The starting design was a 75-residue helical minibinder, and its target was a restriction system protein with an Mrr-like N-terminal domain, from a Poribacteria bacterium.

Target sequence: MSITGKKELEKPILEILADGKEWERMALVVELASRLSLTDAELSEGLGGRHAETISKSKLYRYANRAMEDLQVDGFIENPEHGIWRIKT

Starting design: MPSAIRSLLRLARRLRVEDPGRLEQVYVEIARRKGWDPRGARRYIRAMRRVGMSEEEIQSVLYRAAERILDEEAR

Co-folded model of the target and the binder:
């Protein structure tokens, strides 16, 4: 499965955070990769067709950050500490 | 292990089968016991609808979330 934009990630992010636990950003991204059943090739896919040497350069990472920011702006999730995400309480 | 928490888990299991639309109320009550603002829990359910989750998908997520919360509190 190839990720085409941040919108695809909003649903699984909300599913992951529904139990109220805090998630470190990279742990959340790794959980997304697992739930979406992404292959190693898909995890190595960067923006603009570039190879992502690390997950932080991957499409997944970049779109996940954008999705989390949008959900936060809309008031559904919060960032209580740098790099930590949870349901807005 | 508090018996009220066990009762909520049994109720959630029953409602998932018999009347899953009522799982929202159980989730909100569990959130309240966890110390969350219950309005925040309701807002989160609306978020799941807004991103296109079906009622069936929402109910499954709420059940799993409730189960995890209650199991953690029973420790």
């Amino acid at each position: 499965m190839s990720i085409t934009g941040k919108k695809e990630l909003e649903k699984p992010i909300l599913e992951i955070l529904a139990d109220g636990k805090e998630w470190e950003r990279m742990a959340l991204v790794v959980e997304l990769a697992s739930r979406l059943s992404l292959t190693d090739a898909e995890l190595s896919e960067g923006l603009g067709g570039r190879h992502a040497e690390t997950i932080s350069k991957s499409k997944l990472y970049r779109y996940a950050n954008r999705a989390m920011e949008d959900l936060q702006v809309d008031g559904f999730i919060e960032n209580p500490e740098h790099g930590i995400w949870r349901i807005k309480t | 292990m508090p018996s009220a928490i066990r009762s909520l888990l049994r109720l959630a299991r029953r409602l998932r089968v018999e009347d899953p639309g009522r799982l929202e109320q159980v989730y909100v009550e569990i959130a309240r016991r966890k110390g969350w603002d219950p309005r925040g829990a309701r807002r989160y359910i609306r978020a799941m609808r807004r991103v296109g989750m079906s009622e069936e998908e929402i109910q499954s997520v709420l059940y799993r979330a409730a189960e995890r919360i209650l199991d953690e509190e029973a420790r």

The binder's third helix lay across a hydrophobic patch, placing Y44, A47, M48 and V51 around the target's L14 and F76. Its fourth helix ran past the target's K11, E15, A18 and D19, while Y27 reached in from the second helix and W36 from a loop. Every structure and outcome here came from computer modelling of the interface, with nothing measured at the bench. Each variant was compared with the baseline, meaning the best design up to that point.

## Variant 1: Y27M and A47Y

Together, Y27M and A47Y were predicted to be very harmful. The binder's Y27 had hydrogen-bonded to the backbone of target A18, and A47 had rested against target F76. Afterwards, the model could not place the binder reliably. Methionine has no hydroxyl for that bond, and tyrosine may have been too large beside F76, but either could have been responsible.

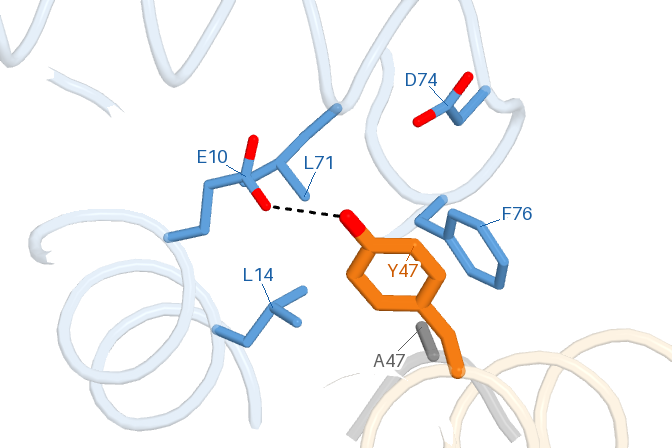
A47Y is shown with the old side chain in gray, the new one in orange, and target residues E10, L14, L71, D74 and F76 in blue. Only one of the repeated predictions is pictured each time, with dashes for its possible hydrogen bonds; the text counts only contacts that most of the models share.

## Variant 2: P2L

P2L was predicted to be helpful, and it became part of the baseline. Neither proline nor leucine at this spot in the first helix made steady contact with the target, so the contacts did not explain the gain.

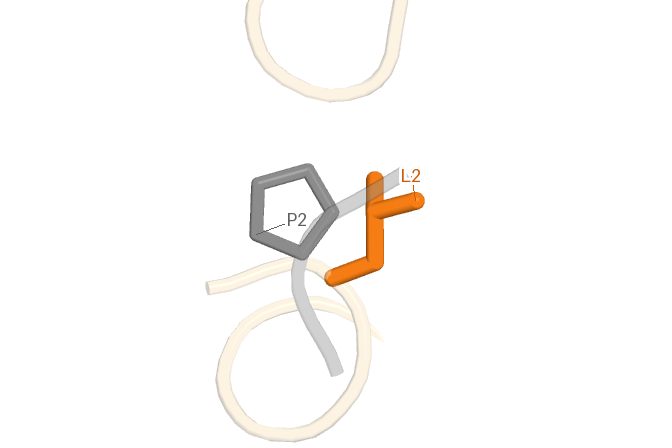
P2L is shown, with no target residue near enough to draw.

## Variant 3: R43Q and E57Q

The prediction for R43Q with E57Q was severe harm. R43, on the third helix, had only grazed target G75 and F76, whereas E57, on the fourth, had formed a salt bridge with target K11. With both charges gone, no dependable binding arrangement emerged. Glutamine cannot form a salt bridge, which offered one explanation, though the pair was never separated.

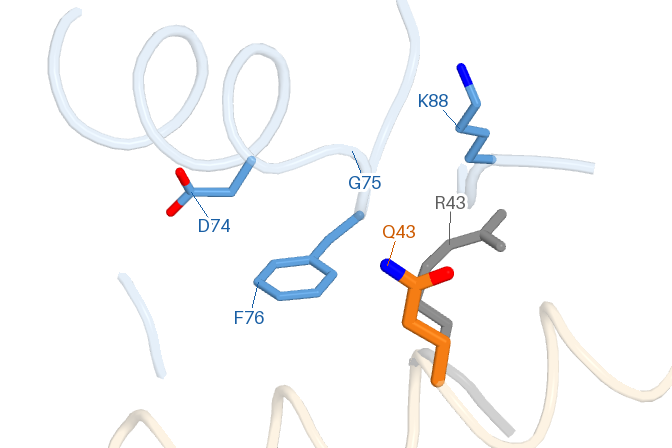
R43Q is shown near target D74, G75, F76 and K88.

## Variant 4: W36R

On its own, W36R was predicted to be highly harmful. The loop's tryptophan had covered target D19, G20, I87 and T89, and arginine left the binder's placement uncertain. A flexible, charged chain was probably a poor substitute for a broad ring, even with an aspartate nearby.

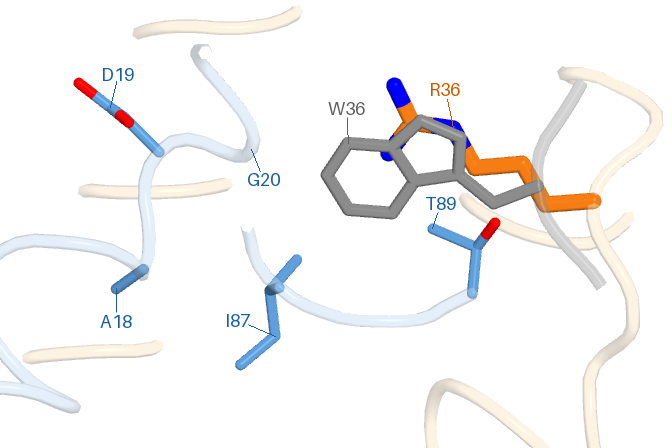
W36R is shown among target A18, D19, G20, I87 and T89.

## Variant 5: G40D

G40D came out as very harmful in the prediction. This third-helix glycine had just brushed target K88, and aspartate produced no convincing complex. An acid might have been expected to suit a neighbouring lysine, but there may have been little room for a side chain.

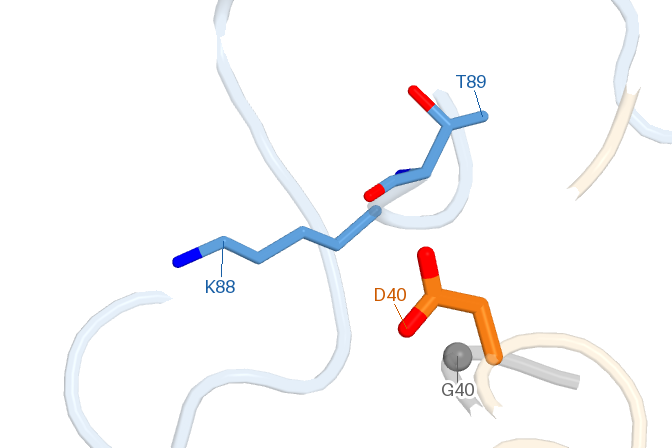
G40D is shown beside target K88 and T89.

## Variant 6: A31L and K34R

Two mutations in the second helix, A31L and K34R, were jointly predicted to do serious harm. A31 had made no lasting target contact, and K34 had only skimmed target D19. The variant could not be positioned with confidence. Both replacements were larger, but such sparse contacts did not explain the loss.

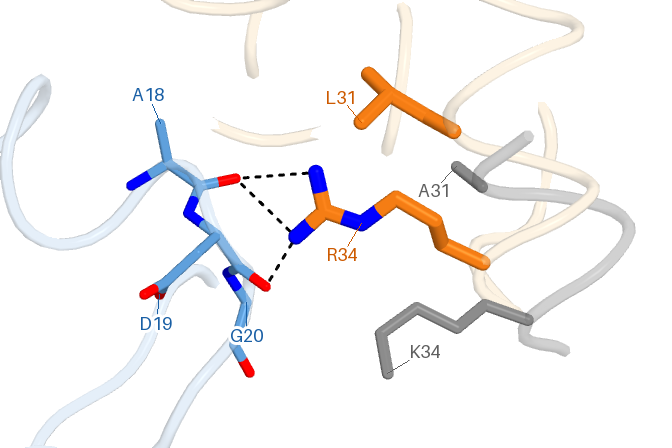
K34R and A31L are shown near target A18, D19 and G20.

## Variant 7: R43W and R50V

Combining R43W with R50V was predicted to be strongly harmful. The binder's R50 had paired with target D74 and leaned on F76, while R43 had lightly touched G75 and F76. No reliable complex remained. Valine lacks the charge and reach to engage D74, although the bulky tryptophan could also have been at fault.

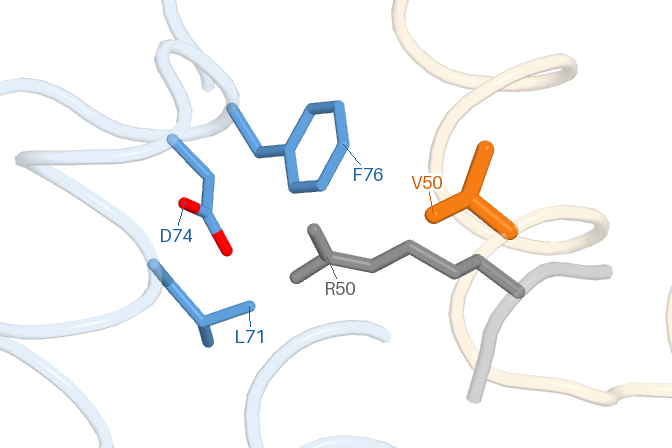
R50V is shown with target L71, D74 and F76.

## Variant 8: G40A and V51R

For G40A with V51R, the model predicted great harm. G40 had sat at the fringe of target K88, and V51 had nestled against target E10, K11 and L14. The binder's position was now unresolved. Arginine may have fitted badly in valine's compact site, or even a methyl group may have crowded position 40.

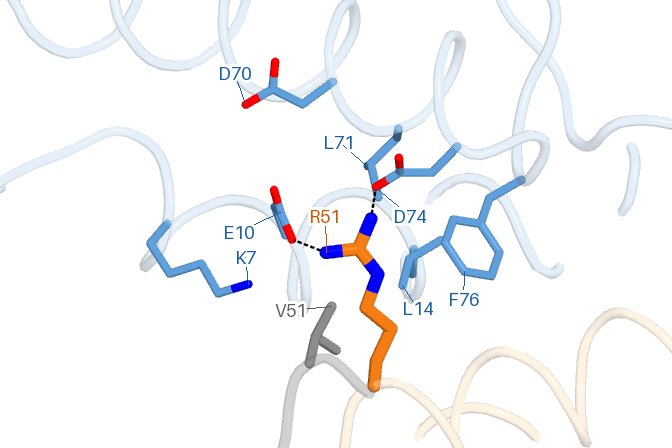
V51R is shown with target residues including K7, E10, L14 and F76.

## Variant 9: Y44V

The single mutation Y44V was predicted to be severely harmful. In the middle of the third helix, Y44 had contacted target L14, L17, A18, F76 and I87 and hydrogen-bonded to the backbone of L14. Valine gave no trustworthy arrangement, presumably because it could neither span the patch nor make that bond.

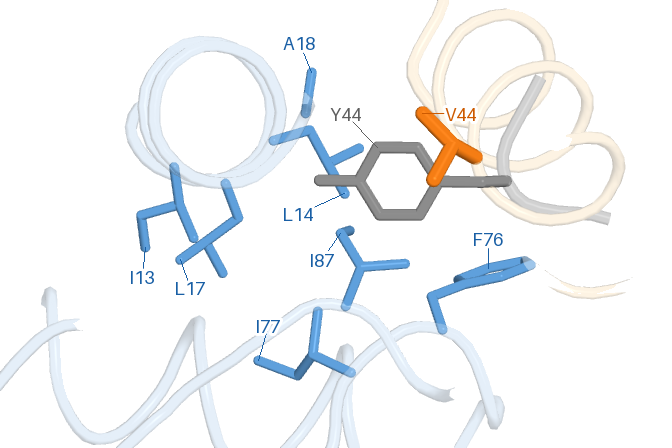
Y44V is shown facing target residues including L14, L17, A18, F76 and I87.

## Variant 10: I30L

I30L was predicted to be helpful and joined P2L in the baseline. Neither residue at this second-helix position touched the target consistently, and the binder's Y44 actually lost its contact with target L17. Leucine generally suits a helix better than isoleucine does, so the benefit may have arisen within the binder.

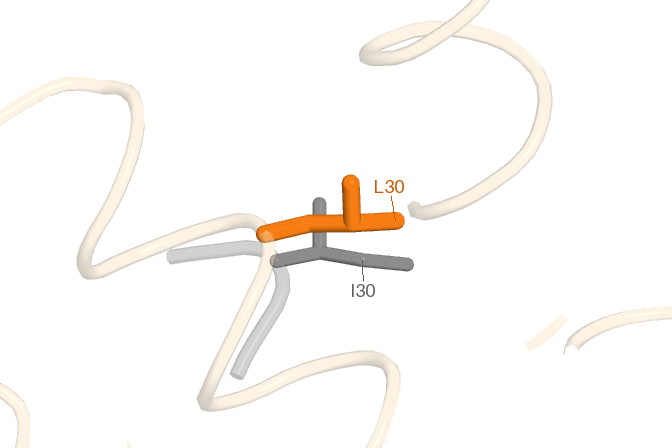
I30L is shown, with the target too distant to appear.

## Variant 11: V61T and R68S

On the fourth helix, V61T and R68S together were predicted to be helpful, and both were carried forward. Threonine kept valine's contact with target E15 while offering a more polar surface to that acid. Serine stayed against target D19, as arginine had, and added a hydrogen bond to it. It also removed a positive charge that had been close to target R35 in the starting model. These were plausible benefits, but neither mutation could be credited alone.

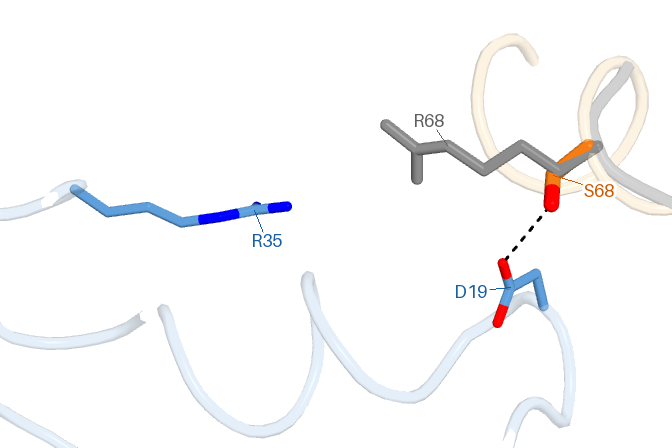
R68S is shown with target D19 and R35.

## Variant 12: Y27M and A47G

Y27M paired with A47G was predicted to be very harmful. In the baseline, Y27 bonded to the backbone of target A18 and A47 touched target F76; the variant could not be placed reliably. Glycine removes the contacting methyl group and tends to loosen helices. However, Y27M was shared with variant 1, so losing the tyrosine might have explained both results.

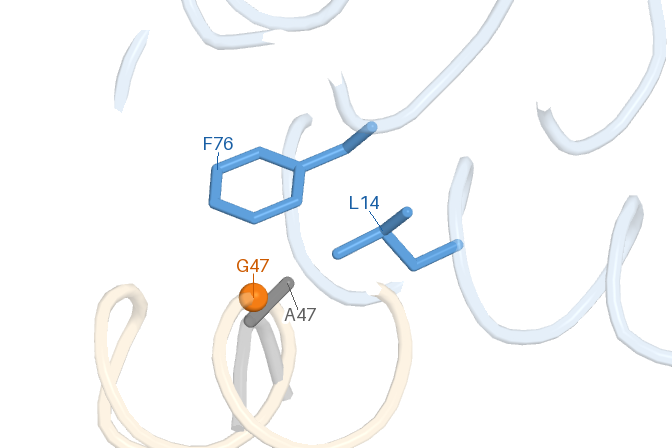
A47G is shown opposite target L14 and F76.

## Variant 13: A47V

Tried alone, A47V was predicted to cause major harm. Valine kept alanine's contact with target F76 and also reached target L14, but the binder's Y44 lost its contact with F76. The branched side chain seemed to disturb its neighbour's fit, so touching more of the target did not make a better design.

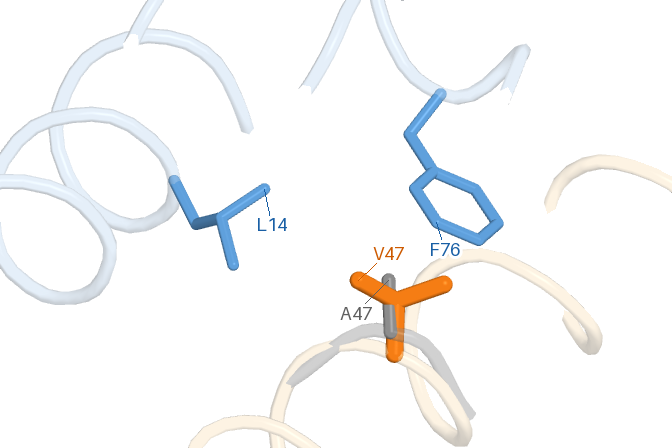
A47V is shown against target L14 and F76.

## Variant 14: W36V

W36V was predicted to be harmful, though not drastically so. Of tryptophan's partners, target D19, G20, I87 and T89, valine retained only I87. The binder's K34 gained a contact with target G20 and a backbone hydrogen bond to target R86, while R43 lost a hydrogen bond it had by then formed to the backbone of target G75. Alongside W36R, this suggested that a small hydrophobic residue could do only part of the ring's job.

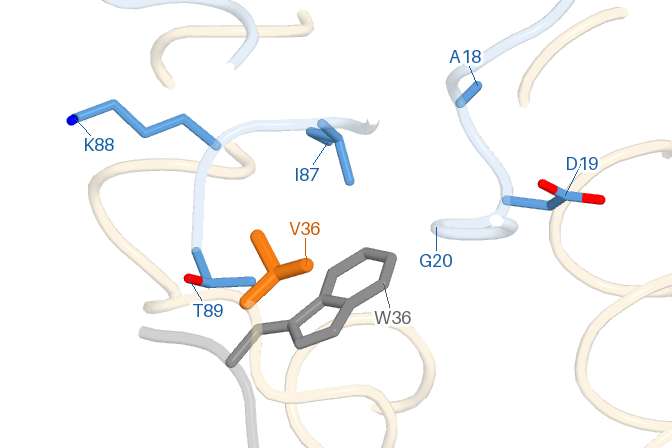
W36V is shown with target A18, D19, G20, I87, K88 and T89.

## Variant 15: A65T

With A65T, the predicted effect was highly harmful. This fourth-helix alanine had fitted against target A18 and D19, and threonine left no credible complex. The surfaces probably met too closely to accept a branched side chain.

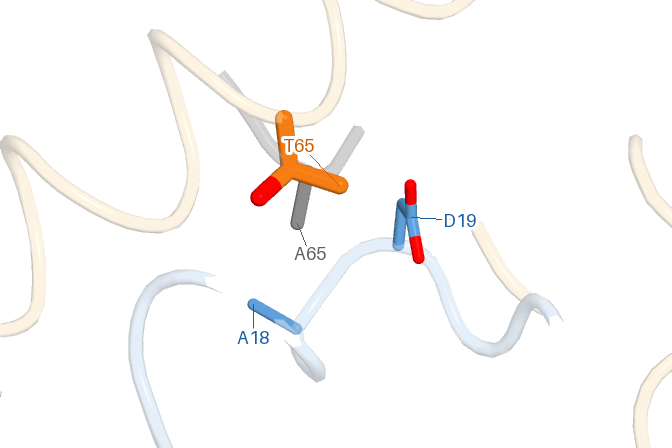
A65T is shown next to target A18 and D19.

## Variant 16: M53E

M53E was predicted to be very harmful. From the loop between the third and fourth helices, methionine had lain against target K11 and E15. With glutamate, the model found no dependable placement. Any attraction to K11 may have been outweighed by repulsion from E15 and the loss of nonpolar packing.

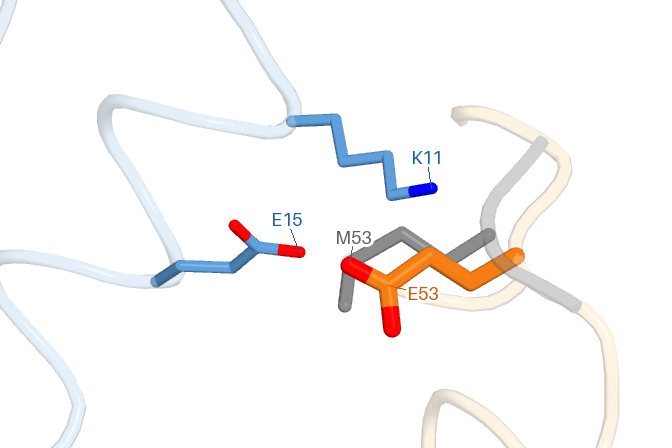
M53E is shown with target K11 and E15.

## Variant 17: R43S and Y44S

The neighbouring mutations R43S and Y44S were predicted to be severely harmful. Position 43 lost its hydrogen bond to target G75 and its contact with F76. Position 44 lost its bond to target L14 and kept only I87 among its packing partners. The damage spread, as the binder's M48 left target L14 and R50 lost its salt bridge to target D74. A new hydrogen bond from binder K34 to the backbone of target D19 did not compensate. Shrinking Y44 could have sufficed, judging by Y44V, but the share due to R43S was unknown.

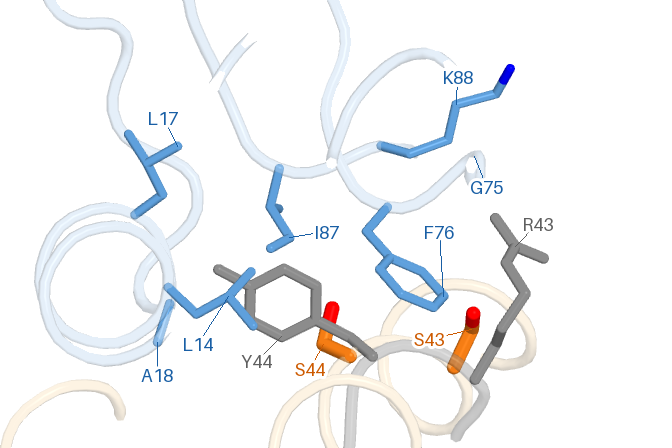
Y44S and R43S are shown with target residues including L14, A18, G75, F76 and I87.

## Variant 18: Y44L

Y44L was predicted to do great harm. Leucine still touched target A18 and I87, but gave up tyrosine's contacts with L14 and F76 and its backbone hydrogen bond. The binder's M48 also lost contact with target L14. Hydrophobicity alone appeared insufficient, since valine, serine and leucine all lacked tyrosine's ring and the reach of its hydroxyl.

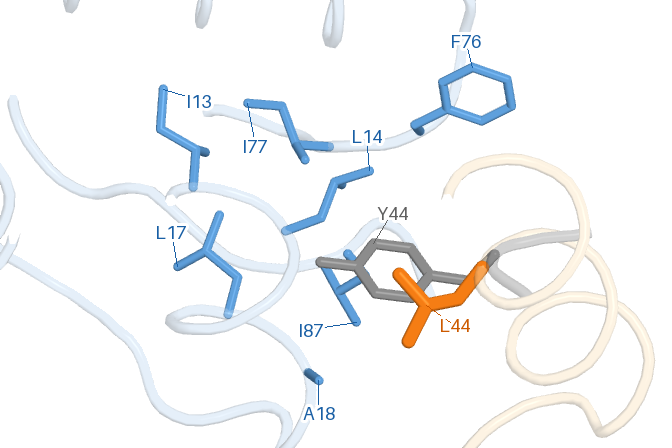
Y44L is shown facing target residues including L14, A18, F76 and I87.

## The resulting design

The best design carried P2L, I30L, V61T and R68S. It was predicted to be far better than the start, with a confidently modelled interface.

Final design: MLSAIRSLLRLARRLRVEDPGRLEQVYVELARRKGWDPRGARRYIRAMRRVGMSEEEIQSTLYRAAESILDEEAR

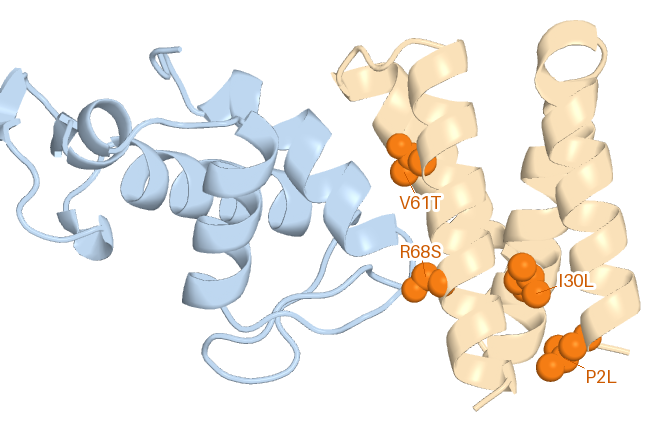
The whole final complex is shown with the target in pale blue, the binder in pale orange and the mutated side chains as orange spheres.

## What this target wanted

The predictions favored two aromatic anchors on the binder. Tyrosine at 44 covered target L14, A18, F76 and I87 and bonded to the backbone of L14, while tryptophan at 36 spread over target D19, G20, I87 and T89. Where the surfaces came close, they favored staying small, with glycine at 40 and alanine at 47 and 65. Uncharged methionine at 53 suited the spot beside target K11 and E15.

The binder's Y27, R43, R50, V51 and E57 looked worth keeping for their backbone hydrogen bonds, salt bridges and packing, although each was changed only in combination. The gains came from leucines at 2 and 30, away from the interface, and from the pair of small hydroxyl side chains at 61 and 68, facing target E15 and D19. The predictions argued against shrinking the anchors, enlarging the close-fitting residues, or introducing a charge at 36, 40 or 53 merely because an opposite charge lay nearby.